# Substitutions in a minibinder against a Pocilloporidae TIR domain-containing protein

The starting design was an 86-residue helical minibinder that laid its fourth helix against a TIR domain-containing protein from Pocilloporidae. The target sequence may represent a single domain of that protein.

Target sequence: MQYILFLYAESDKDEAEALKDYLQGKLRSFAELRNVGDAIAGEQEFTWELRRSHCVVLIVSRLSSSLIQNKRQEVEDEFVTFDGKVVHDEFKENKELLERLIIVSFTERNRNDWIPDGFDERKIFCLKAGV

Starting design: MSLEKVKKLFDRVMKEEDSNKKADLLMEWAKILSPEEKIKFTIYAIKSIKNMEKVSDKLLKLLIMIILAYHAQDIAEGKDTFNVDN

Predicted structure:
Amino acid sequence: MQYILFLYAESDKDEAEALKDYLQGKLRSFAELRNVGDAIAGEQEFTWELRRSHCVVLIVSRLSSSLIQNKRQEVEDEFVTFDGKVVHDEFKENKELLERLIIVSFTERNRNDWIPDGFDERKIFCLKAGV
Amino acid sequence: MSLEKVKKLFDRVMKEEDSNKKADLLMEWAKILSPEEKIKFTIYAIKSIKNMEKVSDKLLKLLIMIILAYHAQDIAEGKDTFNVDN
Repeated sequence: MQYILFLYAESDKDEAEALKDYLQGKLRSFAELRNVGDAIAGEQEFTWELRRSHCVVLIVSRLSSSLIQNKRQEVEDEFVTFDGKVVHDEFKENKELLERLIIVSFTERNRNDWIPDGFDERKIFCLKAGV
Repeated sequence: MSLEKVKKLFDRVMKEEDSNKKADLLMEWAKILSPEEKIKFTIYAIKSIKNMEKVSDKLLKLLIMIILAYHAQDIAEGKDTFNVDN
């Protein structure tokens, strides 16, 4: 079973989950799409789940970028939380994992959005209405 | 683009059983298609893999990117796919 991990901050949850359901419908049995809560529900470490994922879809927003850049942000949802430092360090140091990354934004690109250095722009998708 | 060219490319993709080679063919297709043709390409790309039991990591990533590109253009479509065999 190939796994696709969705990473998103609480502020993007509704749109991220809708996209996840849409992709799951199109991919049917080829892959299982998981949010962070689903991925770690089996008492697995987040780093392990990140590394074992065949593809990672990161929803980039102001809040998710702040989490990854280790800026203090309040995250109150005990079910949908990811460790921003783990994401930052893993994608900085692991080129193989970086090749599995796809970036999605529901807003116009912002200069403060976290995007890995030299990341392939063809793997970045803006799903904003009107774009 | 001529219908003959599109049919020829689709036949090659459908006949290819190797997941990585199928991904390479689909990428070649994407380079020569107009925006309007890419919509049909997405539908046929998804159909071309329906009978496969598994796909390579390369093909999986390509399918995700194709679906995301299509979704960005998908506005007010009533149904989820164009179905020529329905």

All structures and outcomes described here were computed rather than measured, and each reported effect rests on a model's assessment of the predicted interface.

The fourth helix presented a largely hydrophobic face to the target. Binder I64 sat between the target's strand residues I4, C55 and I102 and its helical L27. Binder L60 lay against target Q2, L27 and A31, and binder M65 against target I102 and F125. Farther along, binder I67, L68 and H71 met the target helix carrying L19, Y22, L23 and K26. Binder I49 and V55 flanked target F30, while binder D57 and K61 made hydrogen bonds to target Q2 and the backbone of E99, respectively.

Each variant was made from, and compared with, the best design so far, termed the reference.

## I64->G

The predicted consequence of I64->G was greatly weakened binding. The isoleucine had filled the space among target I4, L27, C55 and I102, and without it the binder could not be placed reliably. Glycine has no side chain to cover this hydrophobic patch and also tends to destabilize helices, so either effect may have contributed.

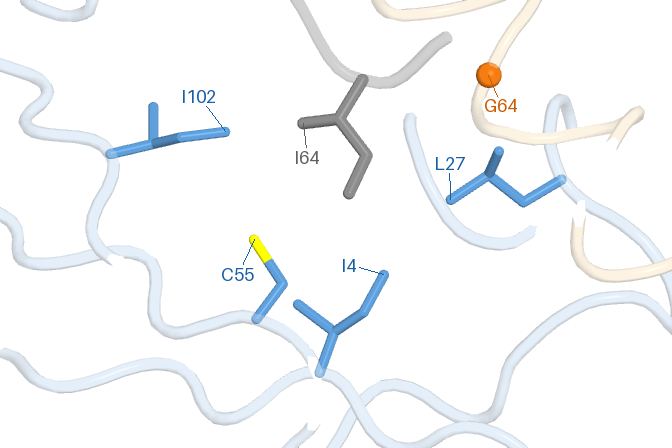
I64->G laid onto the earlier pose beside target I4, L27, C55 and I102, with the old side chain gray, the new one orange and target residues blue. Here and below, any dashes link polar atoms that lie close in one sampled model; the text counts only contacts that most of the models share.

## S56->A

With S56->A, the binder was predicted to grip the target far worse. The serine, in the loop just before the fourth helix, had only grazed target Q2, yet the variant had no dependable docked position. So small a contact does not explain the loss. A serine in this location often caps a helix through its hydroxyl group, which alanine lacks, so its role may have been structural.

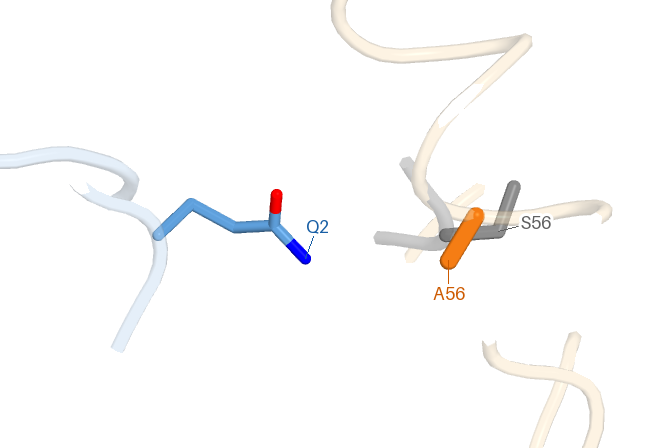
The S56->A site with target Q2.

## L60->F, I64->Q and H71->Q

The variant combining L60->F, I64->Q and H71->Q looked, in the model, like a far worse binder than the reference. All three original residues faced the target from the fourth helix: L60 at Q2, L27 and A31, I64 at the hydrophobic patch, and H71 at Y22. No trustworthy arrangement of the complex emerged. Burying a polar glutamine at position 64 was a plausible cause, but crowding by phenylalanine or loss of the histidine contact could not be excluded.

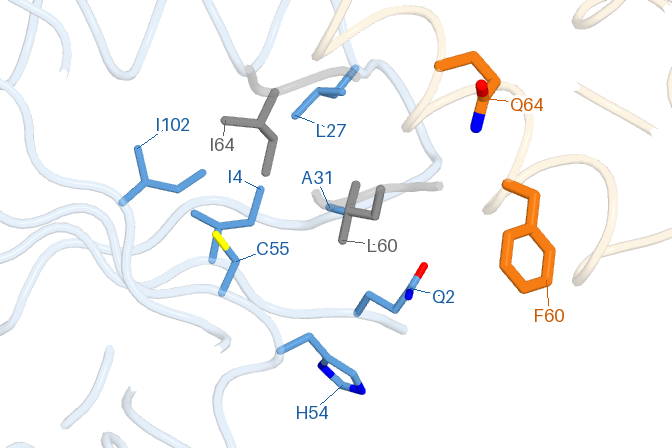
L60->F and I64->Q laid onto the earlier pose, near target Q2, I4, L27, A31, H54, C55 and I102.

## I64->M

I64->M was predicted to leave binding roughly preserved. Methionine kept the contacts with target I4, L27 and I102 and exchanged C55 for L23, while neighboring binder M65 gained a contact with target K123. Set beside the glycine result, this suggested that the position needed hydrophobic bulk but allowed some latitude in shape. The reference retained isoleucine.

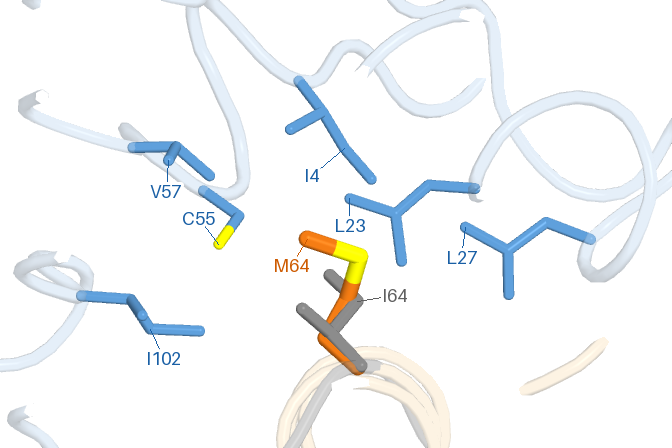
I64->M among target I4, L23, L27, C55, V57 and I102.

## E53->D

With E53->D, the modelled grip on the target was about the same. This loop residue made only glancing contact with target F30, before and after. Shortening the side chain while keeping its negative charge apparently disturbed little, and the substitution was not carried forward.

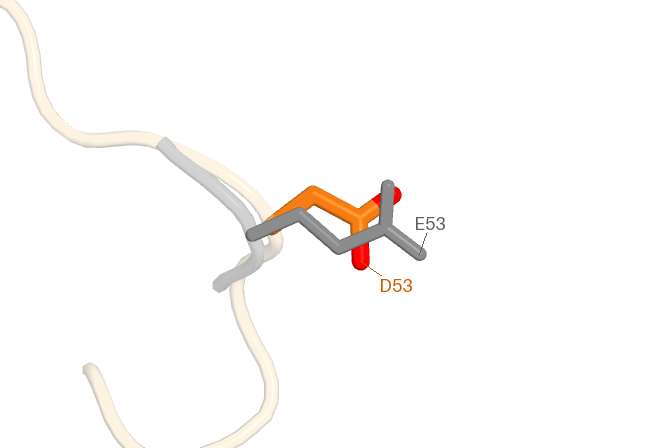
The E53->D site, with no target residue close enough to be drawn.

## T81->A

The T81->A variant was predicted to bind neither better nor worse than the reference. Position 81 lay in the binder's C-terminal loop, and neither threonine nor alanine kept steady contact with the target. The hydroxyl group and branching therefore seemed dispensable, although removing them brought no advantage and threonine stayed.

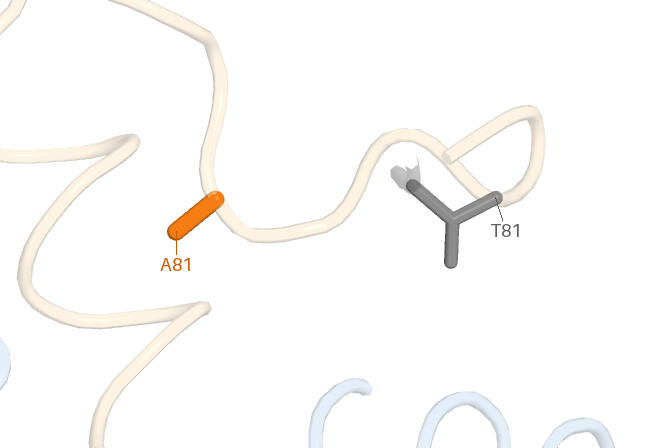
T81->A with the old binder laid onto the new pose and no target residue near enough to be drawn.

## I49->R, E53->V and D80->E

Together, I49->R, E53->V and D80->E greatly weakened predicted binding. I49, in the third helix, had rested against target F30, whereas the loop residues E53 and D80 had only brushed target F30 and K26, respectively. The model could not settle on a placement for the variant. Exchanging a hydrophobic partner of F30 for a charged one may have been costly, but the three effects could not be separated.

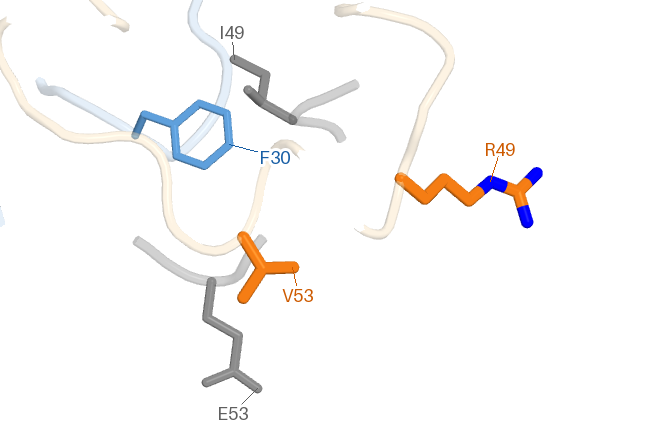
I49->R and E53->V laid onto the earlier pose beside target F30.

## I49->S

With I49->S, the binder was expected to grip the target worse. The small, polar serine lost the isoleucine's contact with target F30, and the surrounding packing shifted. Binder V55 left F30 and binder L60 left L27, while binder I46 and L63, respectively, took up contacts with those target residues. Binder M65 also reached target K123. These replacements apparently did not make up for the original packing around the aromatic ring.

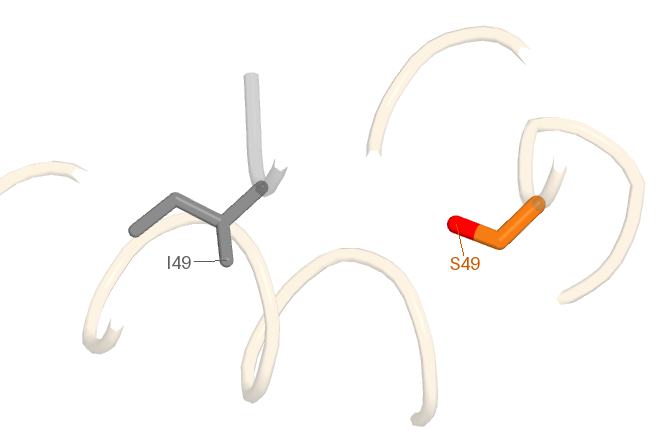
I49->S with the old binder laid onto the new pose and no target residue close enough to be drawn.

## I49->M

The I49->M variant looked like a worse binder than the reference in the prediction. Methionine still lay against target F30, so the contacts alone did not explain the decline. Since serine had also fared worse, the position may have favored the compact, branched shape of isoleucine over both a small polar side chain and a flexible hydrophobic one.

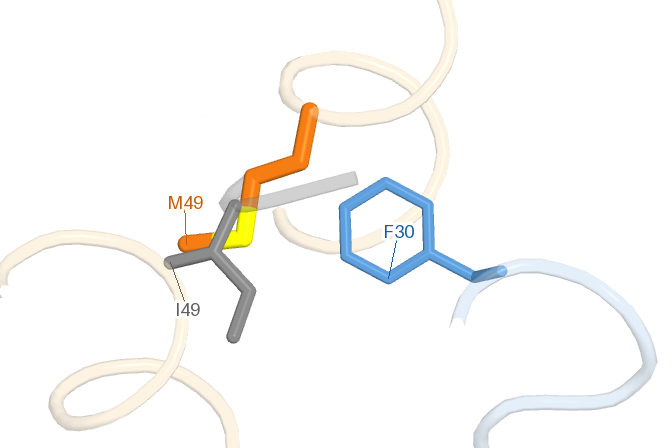
I49->M beside target F30, with the old binder laid onto the new pose.

## L63->I

The computed consequence of L63->I was essentially preserved binding. Both isomers made only marginal contact with target L27 from the fourth helix, although binder L60 lost its contact with L27 in the variant. Moving the branch point while keeping size and hydrophobicity seemed to matter little here, and leucine was kept.

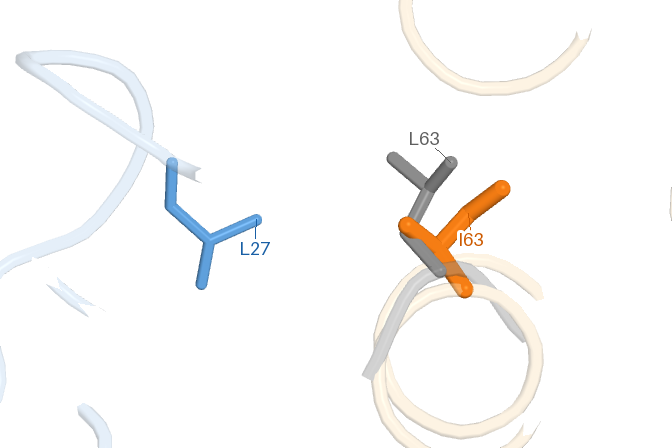
L63->I beside target L27.

## V55->M

With V55->M, the predicted grip on the target was worse. This loop residue kept its backbone hydrogen bond to target Q2 and its packing against F30. The longer side chain also reached Q2, and binder K50 gained a contact with F30. The added contacts gave no explanation for the decline, though the stiffer valine may have held the loop in a more suitable shape.

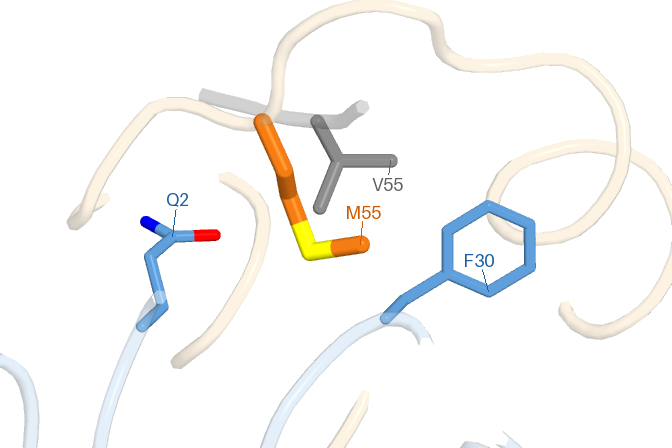
V55->M with target Q2 and F30.

## M65->R

The M65->R variant was modelled as a worse binder than the reference. Methionine had covered target I102 and F125, and with arginine the binder's position became uncertain. The substitution brought a positive charge to a hydrophobic surface close to target R122 and K123, so both the cost of burying that charge and electrostatic repulsion were plausible causes.

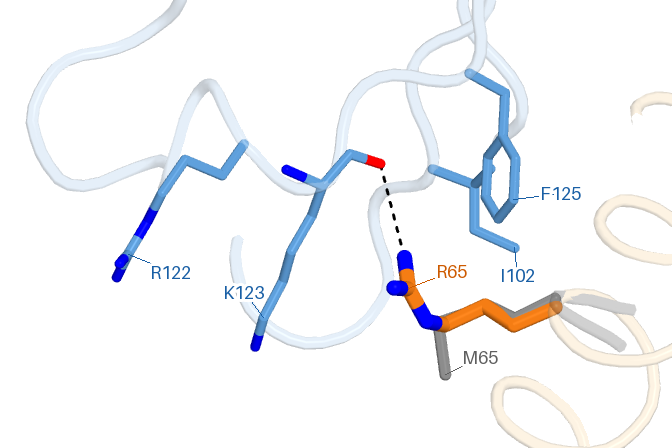
M65->R near target I102, R122, K123 and F125.

## L60->Q

The predicted consequence of L60->Q was greatly strengthened binding, and the variant became the reference. Glutamine kept the contact with target Q2 but gave up L27 and A31, and binder D57 lost its hydrogen bond to Q2. Elsewhere, new packing appeared between binder M27 and target F125, binder K50 and target F30, and binder L63 and target L27.

Because position 60 itself touched less of the target, the gain may have come from a resettling of the whole binder that engaged the second and third helices more fully. A polar side chain was plausibly tolerable beside the target's own glutamine, but this did not establish that the position required one.

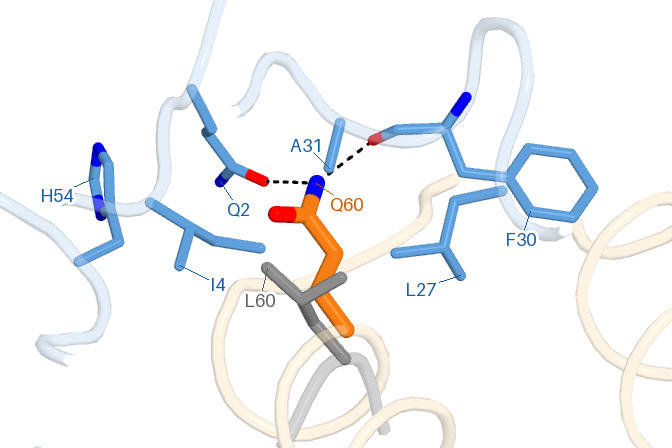
L60->Q with target Q2, I4, L27, F30, A31 and H54.

## K58->S, Q60->L and N83->D

With K58->S, Q60->L and N83->D, the binder was predicted to grip the target better, and all three substitutions were carried into a new reference. The restored leucine lay against target Q2, I4, H54 and C55, closer to the strands than in the starting design. Position 58, in the fourth helix, had no steady target contact as either lysine or serine. In the C-terminal loop, D83 came into light contact with target K26 and R28, which asparagine had not, and adjacent binder V84 packed against K26.

Removing a positive charge and adding a negative one may have suited this basic stretch of the target, although no substitution was tested alone. Since position 60 had reverted, the variant differed from the starting design only by K58->S and N83->D. That pair therefore accounted for the net gain, and leucine remained fully compatible with a favorable interface.

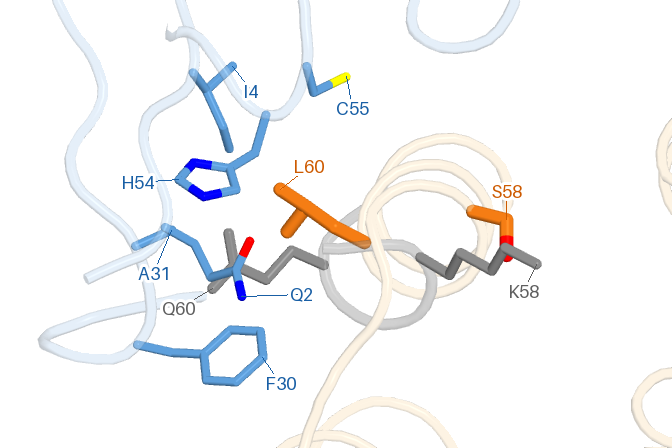
Q60->L and K58->S with target Q2, I4, F30, A31, H54 and C55.

## F82->H

The F82->H variant looked, by prediction, like a far worse binder than the reference. Phenylalanine in the C-terminal loop had packed against target K26 and formed a backbone hydrogen bond with it, whereas histidine scarcely reached that residue. The salt bridge from binder D80 to K26 was also lost, as was the contact of binder L60 with target Q2. New contacts from binder I67 to K26 and binder H71 to target Y22 did not compensate. The larger, less polar ring probably held the loop against the lysine's aliphatic chain, positioning the polar interactions around it.

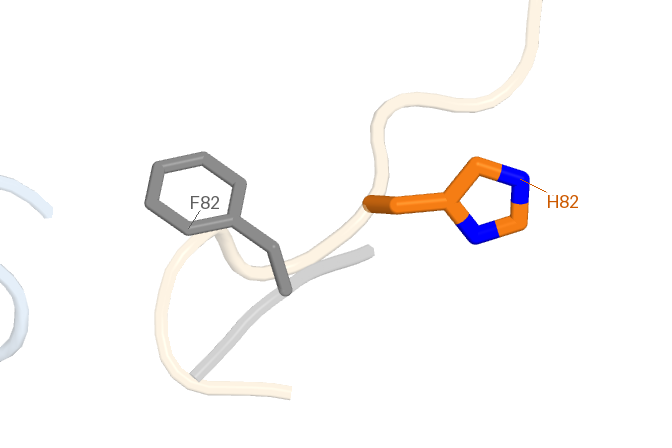
F82->H with the old binder laid onto the new pose and no target residue near enough to be drawn.

## D57->P

D57->P left predicted binding about the same. Proline still packed against target H54 and R100 but could not keep the aspartate's salt bridge to R100, while binder K61 gained a contact with that arginine. Proline is often accommodated at the start of a helix, as it seemed to be here, and the salt bridge appeared to be replaceable. The reference retained aspartate.

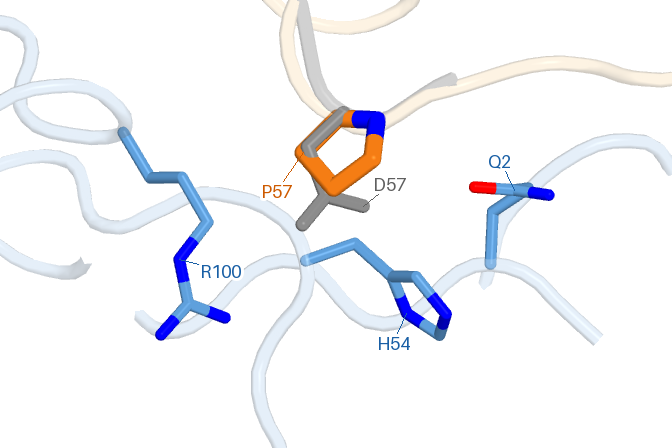
D57->P with target Q2, H54 and R100.

## The final design and the target's preferences

The best design overall was the one obtained with K58->S, Q60->L and N83->D. It had a confidently modelled interface and was predicted to bind far better than the starting design.

Final design: MSLEKVKKLFDRVMKEEDSNKKADLLMEWAKILSPEEKIKFTIYAIKSIKNMEKVSDSLLKLLIMIILAYHAQDIAEGKDTFDVDN

Beyond the central helical contacts, binder I75 rested on target L19 and Y22, and binder A76 on target L127 and A129. The second helix contributed M27 against target F125 and a salt bridge from D24 to target K123. From the third helix, K50 packed against target L27 and F30 and formed a hydrogen bond to the L27 backbone.

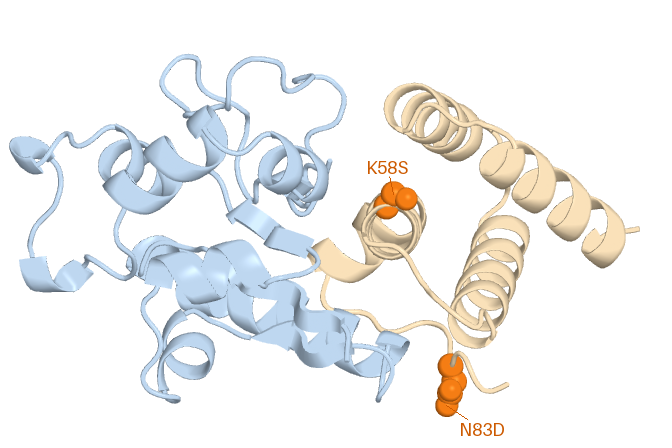
The final complex, with the target pale blue, the binder pale orange and the side chains that differ from the start as orange spheres.

The predictions favored a hydrophobic helical face spanning the target's strands and adjacent helix. Binder position 64 needed a sizeable nonpolar side chain, isoleucine or methionine, against target I4 and I102, and position 65 favored methionine over arginine beside target F125. Binder L63, I67 and L68 extended this face, although the last two were never varied. Position 60 accepted leucine or glutamine, depending on its context.

At the edges, the predictions favored an acidic C-terminal loop facing target K26 and R28, with phenylalanine at binder position 82 and salt bridges from D80 and D85. The pair S58 and D83 was also favored, without either earning separate credit. On the starting design, the branched I49 and V55 were preferred near target F30, as was serine at position 56. The changes to avoid were removing the side chain at 64, placing arginine at 65, putting serine or methionine at 49, lengthening V55, replacing S56 with alanine, and exchanging F82 for histidine.